Biochemist: The target is mevalonate kinase from Lactobacillus crispatus: MKSSYLAHGKVIIIGEHSVVYGYDALAMPIKALHIKTTVESASQMWMDTARYHGPLFEAPAEYDGLKYVVKHMQKKAGNNHPLKITYTGEIPMERGFGSSATVALGTTKAMNQFFQLNMTEKEIMTVTNHAEMINHGKASGLDAATVNSDYLSFFNKKMGPKILQTKLGATLLIMDTGQLGNTKEAFF

The starting minibinder is: DKEVEAKIKLISFINGVPIFLVDEDDDVSEEAIIAVARKKAEAFLKRQGLADLKIERIIYVTDDNYSQ

Modelled complex:
């Protein structure tokens, strides 16, 4: 049995990180950037990403958010049978495209399907945001909300992220560069 | 060309990623818009002293592919 989920990335188009003051930001989902998470039964707990192939719970610390999701979802299901979790696709890392939130959401959703847990969107987002707290030490919720949406997301620190039921109404060109890192070596 | 060039404006440089707004025109092909935007992005990066940053991918986003 296999379950999979295709999750997409995001970009912030207005509002740089004003972390302390949390002033407004506008984020947009980017479906052209995506990662497919596949969950299947296995003989041992295993994880396959572009950069790691091995026992899931022995993966480097950069995967600790995903390890949390897996442990949480297995406990919720009451089922510790070994799984292989595979991530395919690519989102450039460290460019604000939301790769961390994308894979956290994708893992939660794929495992929710695999175990037939029928979790609410609120429960799914709680798990996803907790994984982001592990990865970043804080989580505004904007990335997780945006990667789980077909619509623009507005962020205000007082109220948190809000999904705007509106389309962009414009054409954008996003120039994916190798800024701050070597090209292609910083994919998920 | 110059008419196409005027319809493409840099609106953001967040996280080292240039983002252009396109003043939409049904008479201009996607290919032509992308070609002009690449040249503008390269010129911009050169002026910023970042000529060694290579544009690896250009994502063309409209309401149609954004919502689907």
């Amino acid at each position: 049995m296999k379950s999979s989920y295709l999750a997409h990335g995001k970009v912030i188009i207005i509002g740089e990180h004003s972390v302390v003051y949390g002033y407004d930001a506008l984020a947009m989902p980017i479906k052209a950037l995506h990662i497919k998470t596949t969950v299947e039964s296995a003989s041992q707990m295993w994880m396959d990403t572009a950069r790691y192939h091995g026992p899931l719970f022995e993966a480097p610390a950069e995967y600790d958010g995903l390890k949390y999701v897996v442990k949480h979802m297995q406990k919720k299901a009451g089922n510790n049978h070994p799984l292989k979790i595979t991530y395919t696709g690519e989102i450039p890392m460290e460019r604000g495209f939301g790769s961390s939130a994308t894979v956290a959401l994708g893992t939660t959703k794929a495992m929710n399907q695999f175990f037939q847990l029928n979790m609410t969107e609120k429960e799914i987002m709680t798990v996803t945001n907790h994984a982001e707290m592990i990865n970043h030490g804080k989580a505004s919720g904007l990335d997780a909300a945006t990667v789980n949406s077909d619509y623009l997301s507005f962020f205000n620190k007082k109220m948190g992220p809000k999904i705007l039921q509106t389309k962009l109404g414009a054409t954008l060109l996003i120039m994916d560069t190798g800024q701050l890192g070597n090209t292609k070596e910083a994919f998920f | 060309d110059k008419e196409v060039e005027a319809k493409i404006k840099l609106i953001s440089f967040i996280n080292g990623v240039p983002i252009f707004l396109v003043d939409e025109d049904d008479d201009v092909s996607e290919e032509a818009i992308i070609a002009v935007a690449r040249k503008k992005a390269e010129a911009f990066l050169k002026r910023q002293g970042l000529a060694d940053l290579k544009i690896e991918r250009i994502i063309y986003v409209t309401d149609d592919n954004y919502s689907q």

Structural biologist: Every structure here, and every gain, loss or lack of change, is a computed estimate rather than a measurement.

Biochemist: What does S12H do to the binder?

Structural biologist: Predicted affinity falls. Ser12, in the first strand, only grazes the target's Ile13, and with histidine the complex cannot be modelled reliably. The larger ring may not fit there. The starting design remains the incumbent.

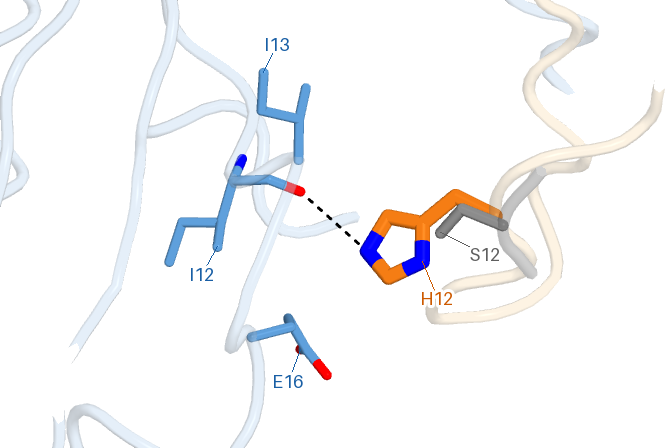
S12H near target Ile12, Ile13 and Glu16, with the old side chain gray, the new one orange and target residues blue. Each close-up shows one of several predicted models, with close polar atoms joined by dashes; the text goes by what most predictions agree on, which may be fewer bonds.

Biochemist: And I59L, in the third strand?

Structural biologist: Predicted binding is essentially unchanged, so the swap is not kept. Leucine preserves the backbone hydrogen bond to the target's Ile174 and the packing against its Leu33, but loses touch with its Ile30. Either aliphatic shape seems to suit this hydrophobic patch.

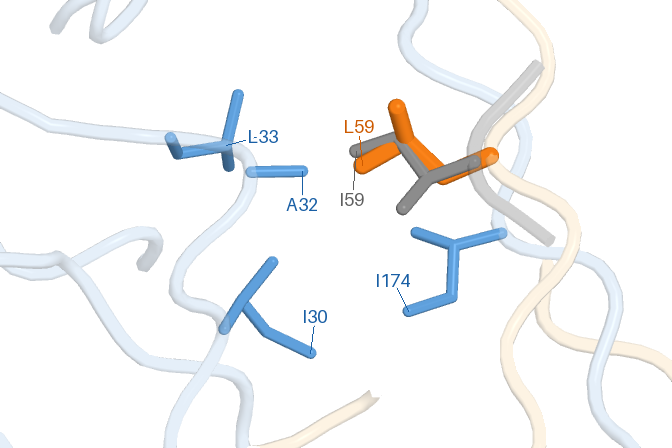
I59L with target Ile30, Leu33 and Ile174.

Biochemist: How about I11E together with R57Q?

Structural biologist: The pair is predicted to be severely damaging and is dropped. Ile11, in the first strand, hardly reaches the target's Leu172. Arg57, in the third, lies against the target's Leu33 and Asp176, bonds backbone to backbone with the latter, and forms a salt bridge to its Glu90. The variant has no trustworthy placement. Losing that bridge or putting charge into a hydrophobic position could hurt, but neither swap can be singled out.

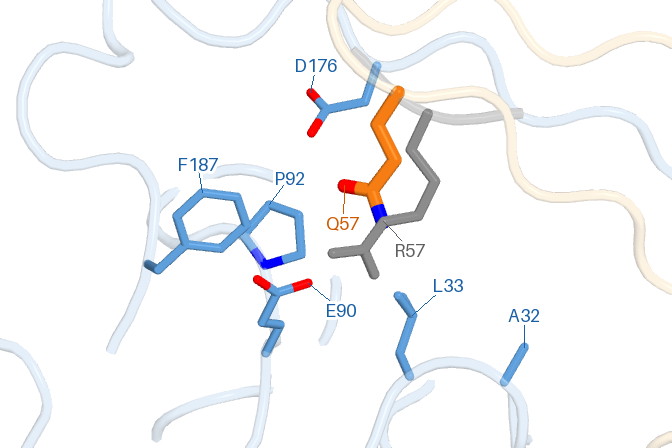
R57Q with target Leu33, Glu90 and Asp176.

Biochemist: What comes of V22T with L45W?

Structural biologist: Predicted affinity is far lower, and both are discarded. Val22, in the second strand, makes a backbone bond to the target's Thr171 and rests on that residue and Leu173. Leu45, in the second helix, just brushes the target's Thr177. The new complex is too uncertain to read, so added polarity at 22 and added bulk at 45 both remain suspects.

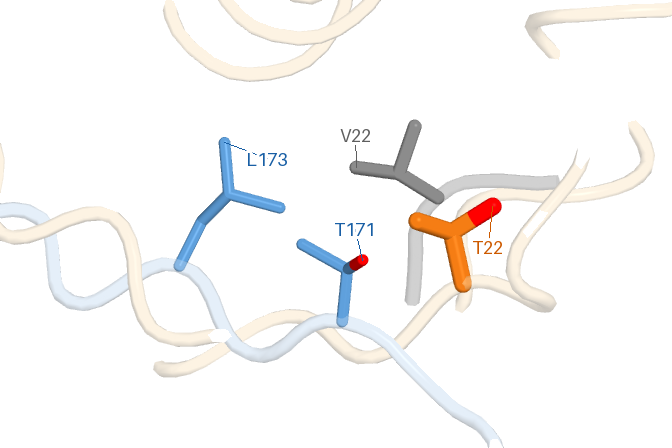
V22T with target Thr171 and Leu173.

Biochemist: And R57N on its own?

Structural biologist: It is inferior by the score and is left behind. Asparagine keeps the backbone bond to the target's Asp176 and adds another hydrogen bond to it, but gives up the target's Glu90 and Leu33. A short polar side chain probably cannot make up for arginine's charge and long carbon stem.

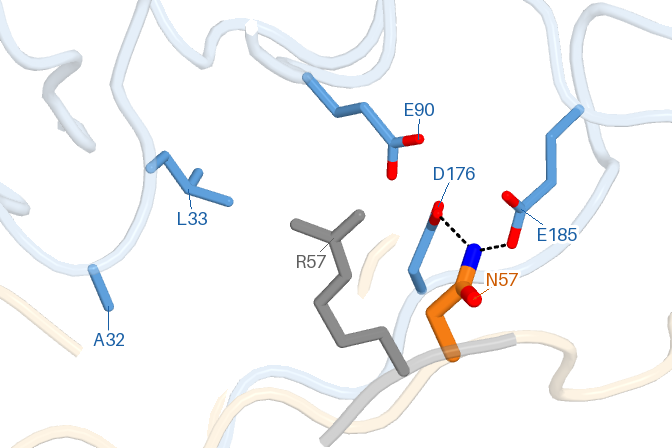
R57N with target Leu33, Glu90 and Asp176.

Biochemist: What about T62Y, in the loop after the third strand?

Structural biologist: It is predicted to be tolerated, without displacing the incumbent. Threonine sits against the target's Thr171, whereas tyrosine only skims that residue and Ala170. The ring apparently finds little to hold.

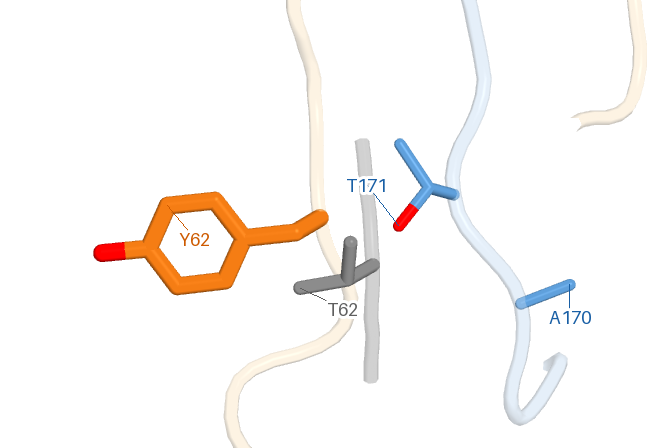
T62Y with target Ala170 and Thr171.

Biochemist: How do P18F and E56K fare together?

Structural biologist: Predicted binding is improved, and this becomes the incumbent. In the second strand, Phe18 keeps proline's backbone bond and packing with the target's Met175, and also reaches its Thr177. In the third, Lys56 retains the backbone bond to the target's Asp176, trading glutamate's hydrogen bond to target Thr183 for packing on Thr177. The binder's Gly16 also gains a backbone pairing with Thr177, though some second-strand packing is lost. Better coverage of that threonine may explain the gain, but the credit belongs to the pair.

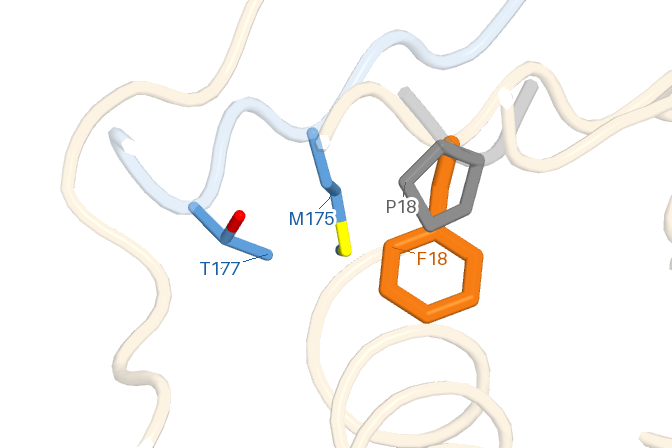
P18F with target Met175 and Thr177.

Biochemist: What does L53Q do on that background?

Structural biologist: Predicted affinity holds steady, so leucine stays. This loop residue leans on the target's Thr177 and Gln179. Glutamine keeps the Gln179 contact and hydrogen-bonds to Thr177 instead, seemingly an even exchange on a polar surface.

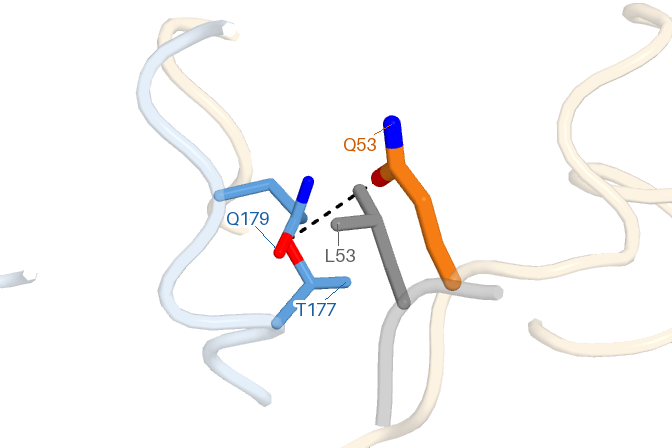
L53Q with target Thr177 and Gln179.

Biochemist: And D63W, in the third helix?

Structural biologist: It is neither superior nor inferior by the score, and is not adopted. Aspartate hydrogen-bonds to the target's loop at Lys167, Leu168 and Gly169. Tryptophan loses those bonds but lies against Lys167 and Gly169, which may compensate.

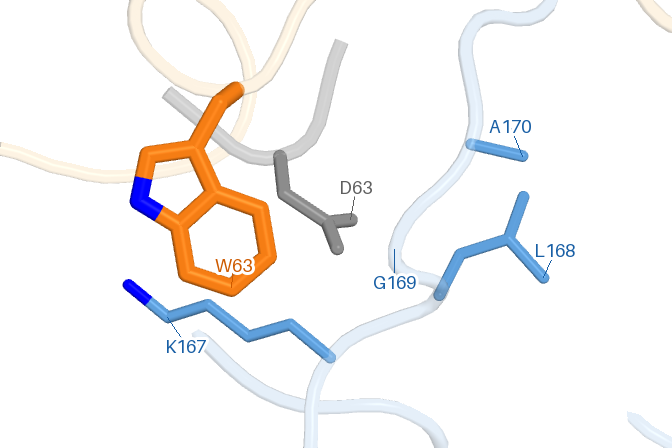
D63W with target Lys167, Leu168 and Gly169.

Biochemist: What happens with F13Y?

Structural biologist: Predicted binding is unchanged, and the incumbent stands. Either ring at this first-strand position scarcely meets the target's Thr177, and the added hydroxyl finds no partner on the target.

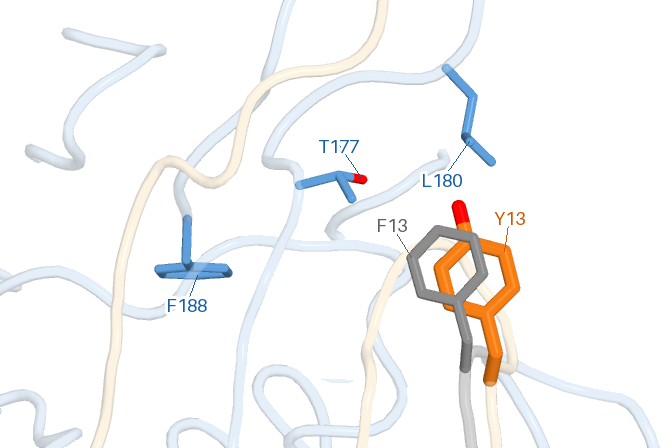
F13Y with target Thr177, Leu180 and Phe188.

Biochemist: How does R57L turn out?

Structural biologist: The swap is predicted to be tolerated, but is not carried forward. In this incumbent, Arg57 lies against the target's Pro92 and Asp176 and already lacks the Glu90 bridge. Leucine keeps only the backbone bond to Asp176, so charge appears dispensable here. Leucine may suit a strand better than asparagine does, although the two were tried on different backgrounds.

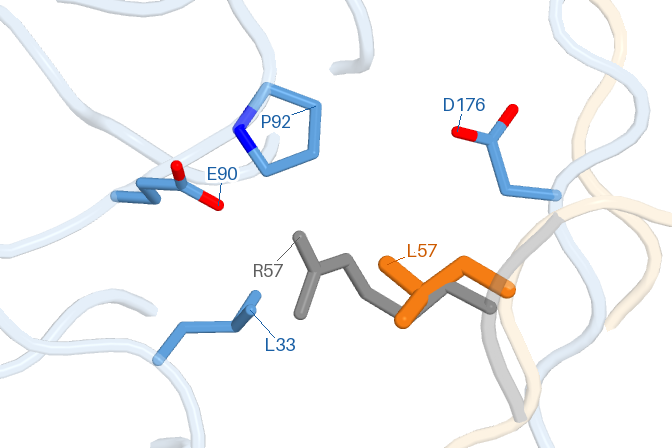
R57L with target Glu90, Pro92 and Asp176.

Biochemist: And Y66Q, near the binder's C-terminus?

Structural biologist: Predicted affinity rises, giving a new incumbent. Tyrosine rests on the target's Met28, Pro29 and Lys167. Glutamine instead hydrogen-bonds to the backbone of the target's Pro29 and Lys31, and nestles against Lys31. An amide can both donate and accept hydrogen bonds, so it plausibly suits this accessible backbone better than a ring does.

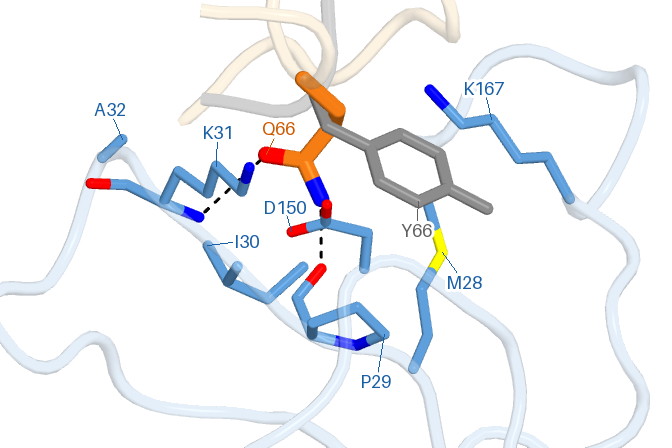
Y66Q with target Met28, Pro29, Lys31 and Lys167.

Biochemist: What about I33F, in the second helix?

Structural biologist: Predicted affinity is about the same, so isoleucine remains. Both side chains make only glancing contact with the target's Leu173. Elsewhere, the binder's Lys56 gains a salt bridge to target Glu185 and the binder's Phe20 loses its packing on target Met175, with no evident net effect.

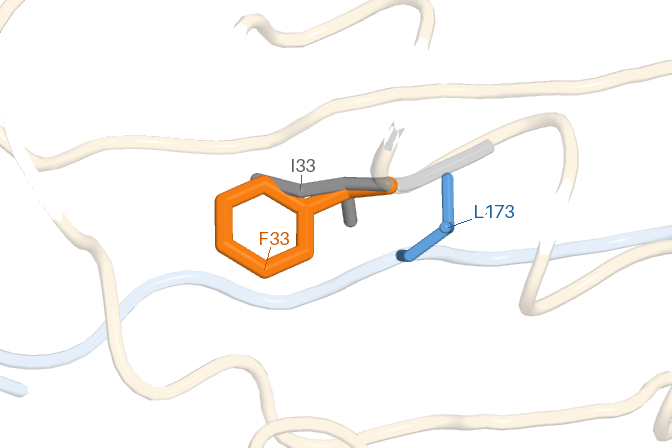
I33F with target Leu173.

Biochemist: What does I19L do in the second strand?

Structural biologist: It is predicted to be advantageous and joins the incumbent. Isoleucine touches the target's Val11 and Leu172, while leucine shifts to its Ile174. Branching farther from the backbone may fit this hydrophobic surface better, though the contacts alone do not explain the gain.

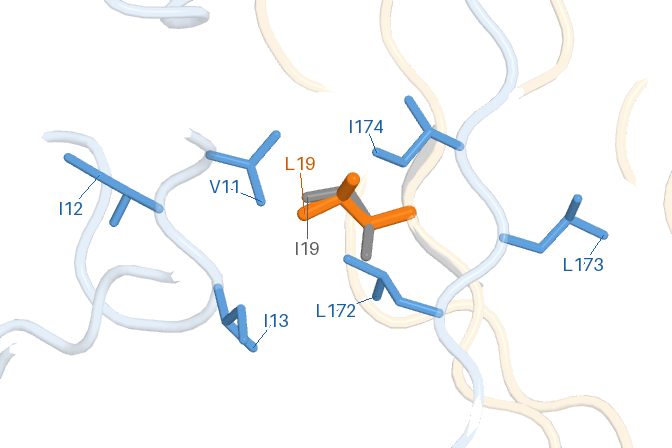
I19L with target Val11, Leu172 and Ile174.

Biochemist: And I59L, now on this incumbent?

Structural biologist: Predicted binding is again unchanged, and Ile59 is retained. Both residues sit against the target's Leu33 and Ile174 and make the same backbone bond to Ile174.

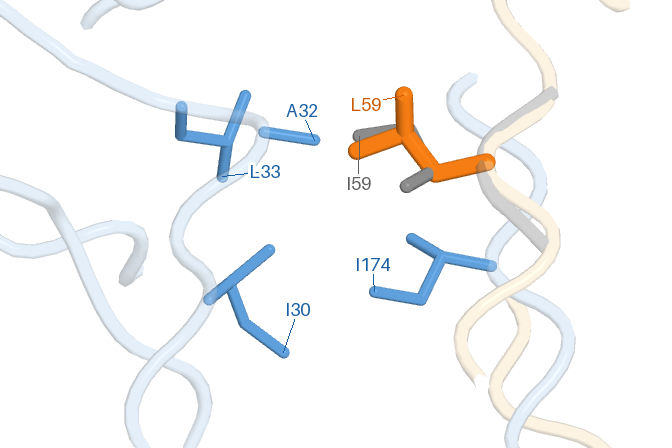
I59L with target Leu33 and Ile174.

Biochemist: How about I58E with Y60W, both in the third strand?

Structural biologist: Together they are predicted to be tolerated, and neither is kept. Glu58 still lies against the target's Met175, as isoleucine does, perhaps through its methylene groups. Trp60 keeps tyrosine's contact with the target's Thr171 but loses the one with its Leu173. Their separate effects are unknown.

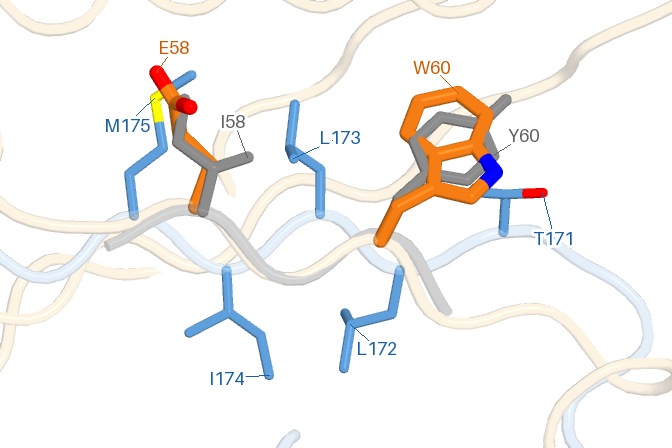
I58E and Y60W with target Thr171, Leu173 and Met175.

Biochemist: Which design comes out best overall?

Structural biologist: The one carrying P18F, I19L, E56K and Y66Q. It is far superior to the start by the score, and its interface is modelled with confidence.

Its sequence is: DKEVEAKIKLISFINGVFLFLVDEDDDVSEEAIIAVARKKAEAFLKRQGLADLKIKRIIYVTDDNQSQ

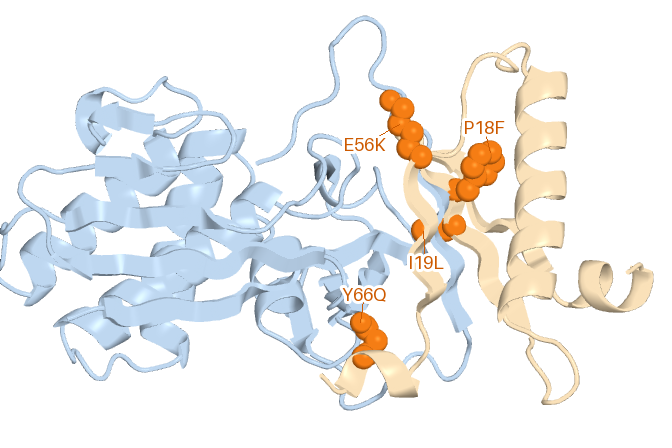
The whole final complex, with the target pale blue, the binder pale orange and side chains that differ from the start as orange spheres.

Biochemist: So what does this target want from a binder?

Structural biologist: The predictions favor pairing two binder strands with the target's stretch from Thr171 to Thr177. On one side, the binder's Gly16, Phe18, Phe20 and Val22 supply the backbone hydrogen bonds. On the other, its Lys56, Arg57, Ile59 and Val61 do so.

Around that framework, they favor hydrophobic side chains: leucine at binder position 19 against target Ile174, and isoleucine or leucine at 59 against target Leu33 and Ile174. Phenylalanine at 18 and lysine at 56, both meeting target Thr177, are favored as a pair. At 66, the preference is for an amide that reaches the target's backbone at Pro29 and Lys31. Position 57 accepts leucine or arginine, which in the final model forms salt bridges to target Asp176 and Glu185.

Larger rings at binder positions 13, 33, 62 and 63 bring no predicted benefit. The predictions argue against histidine at 12, asparagine at 57, and the combinations I11E with R57Q and V22T with L45W.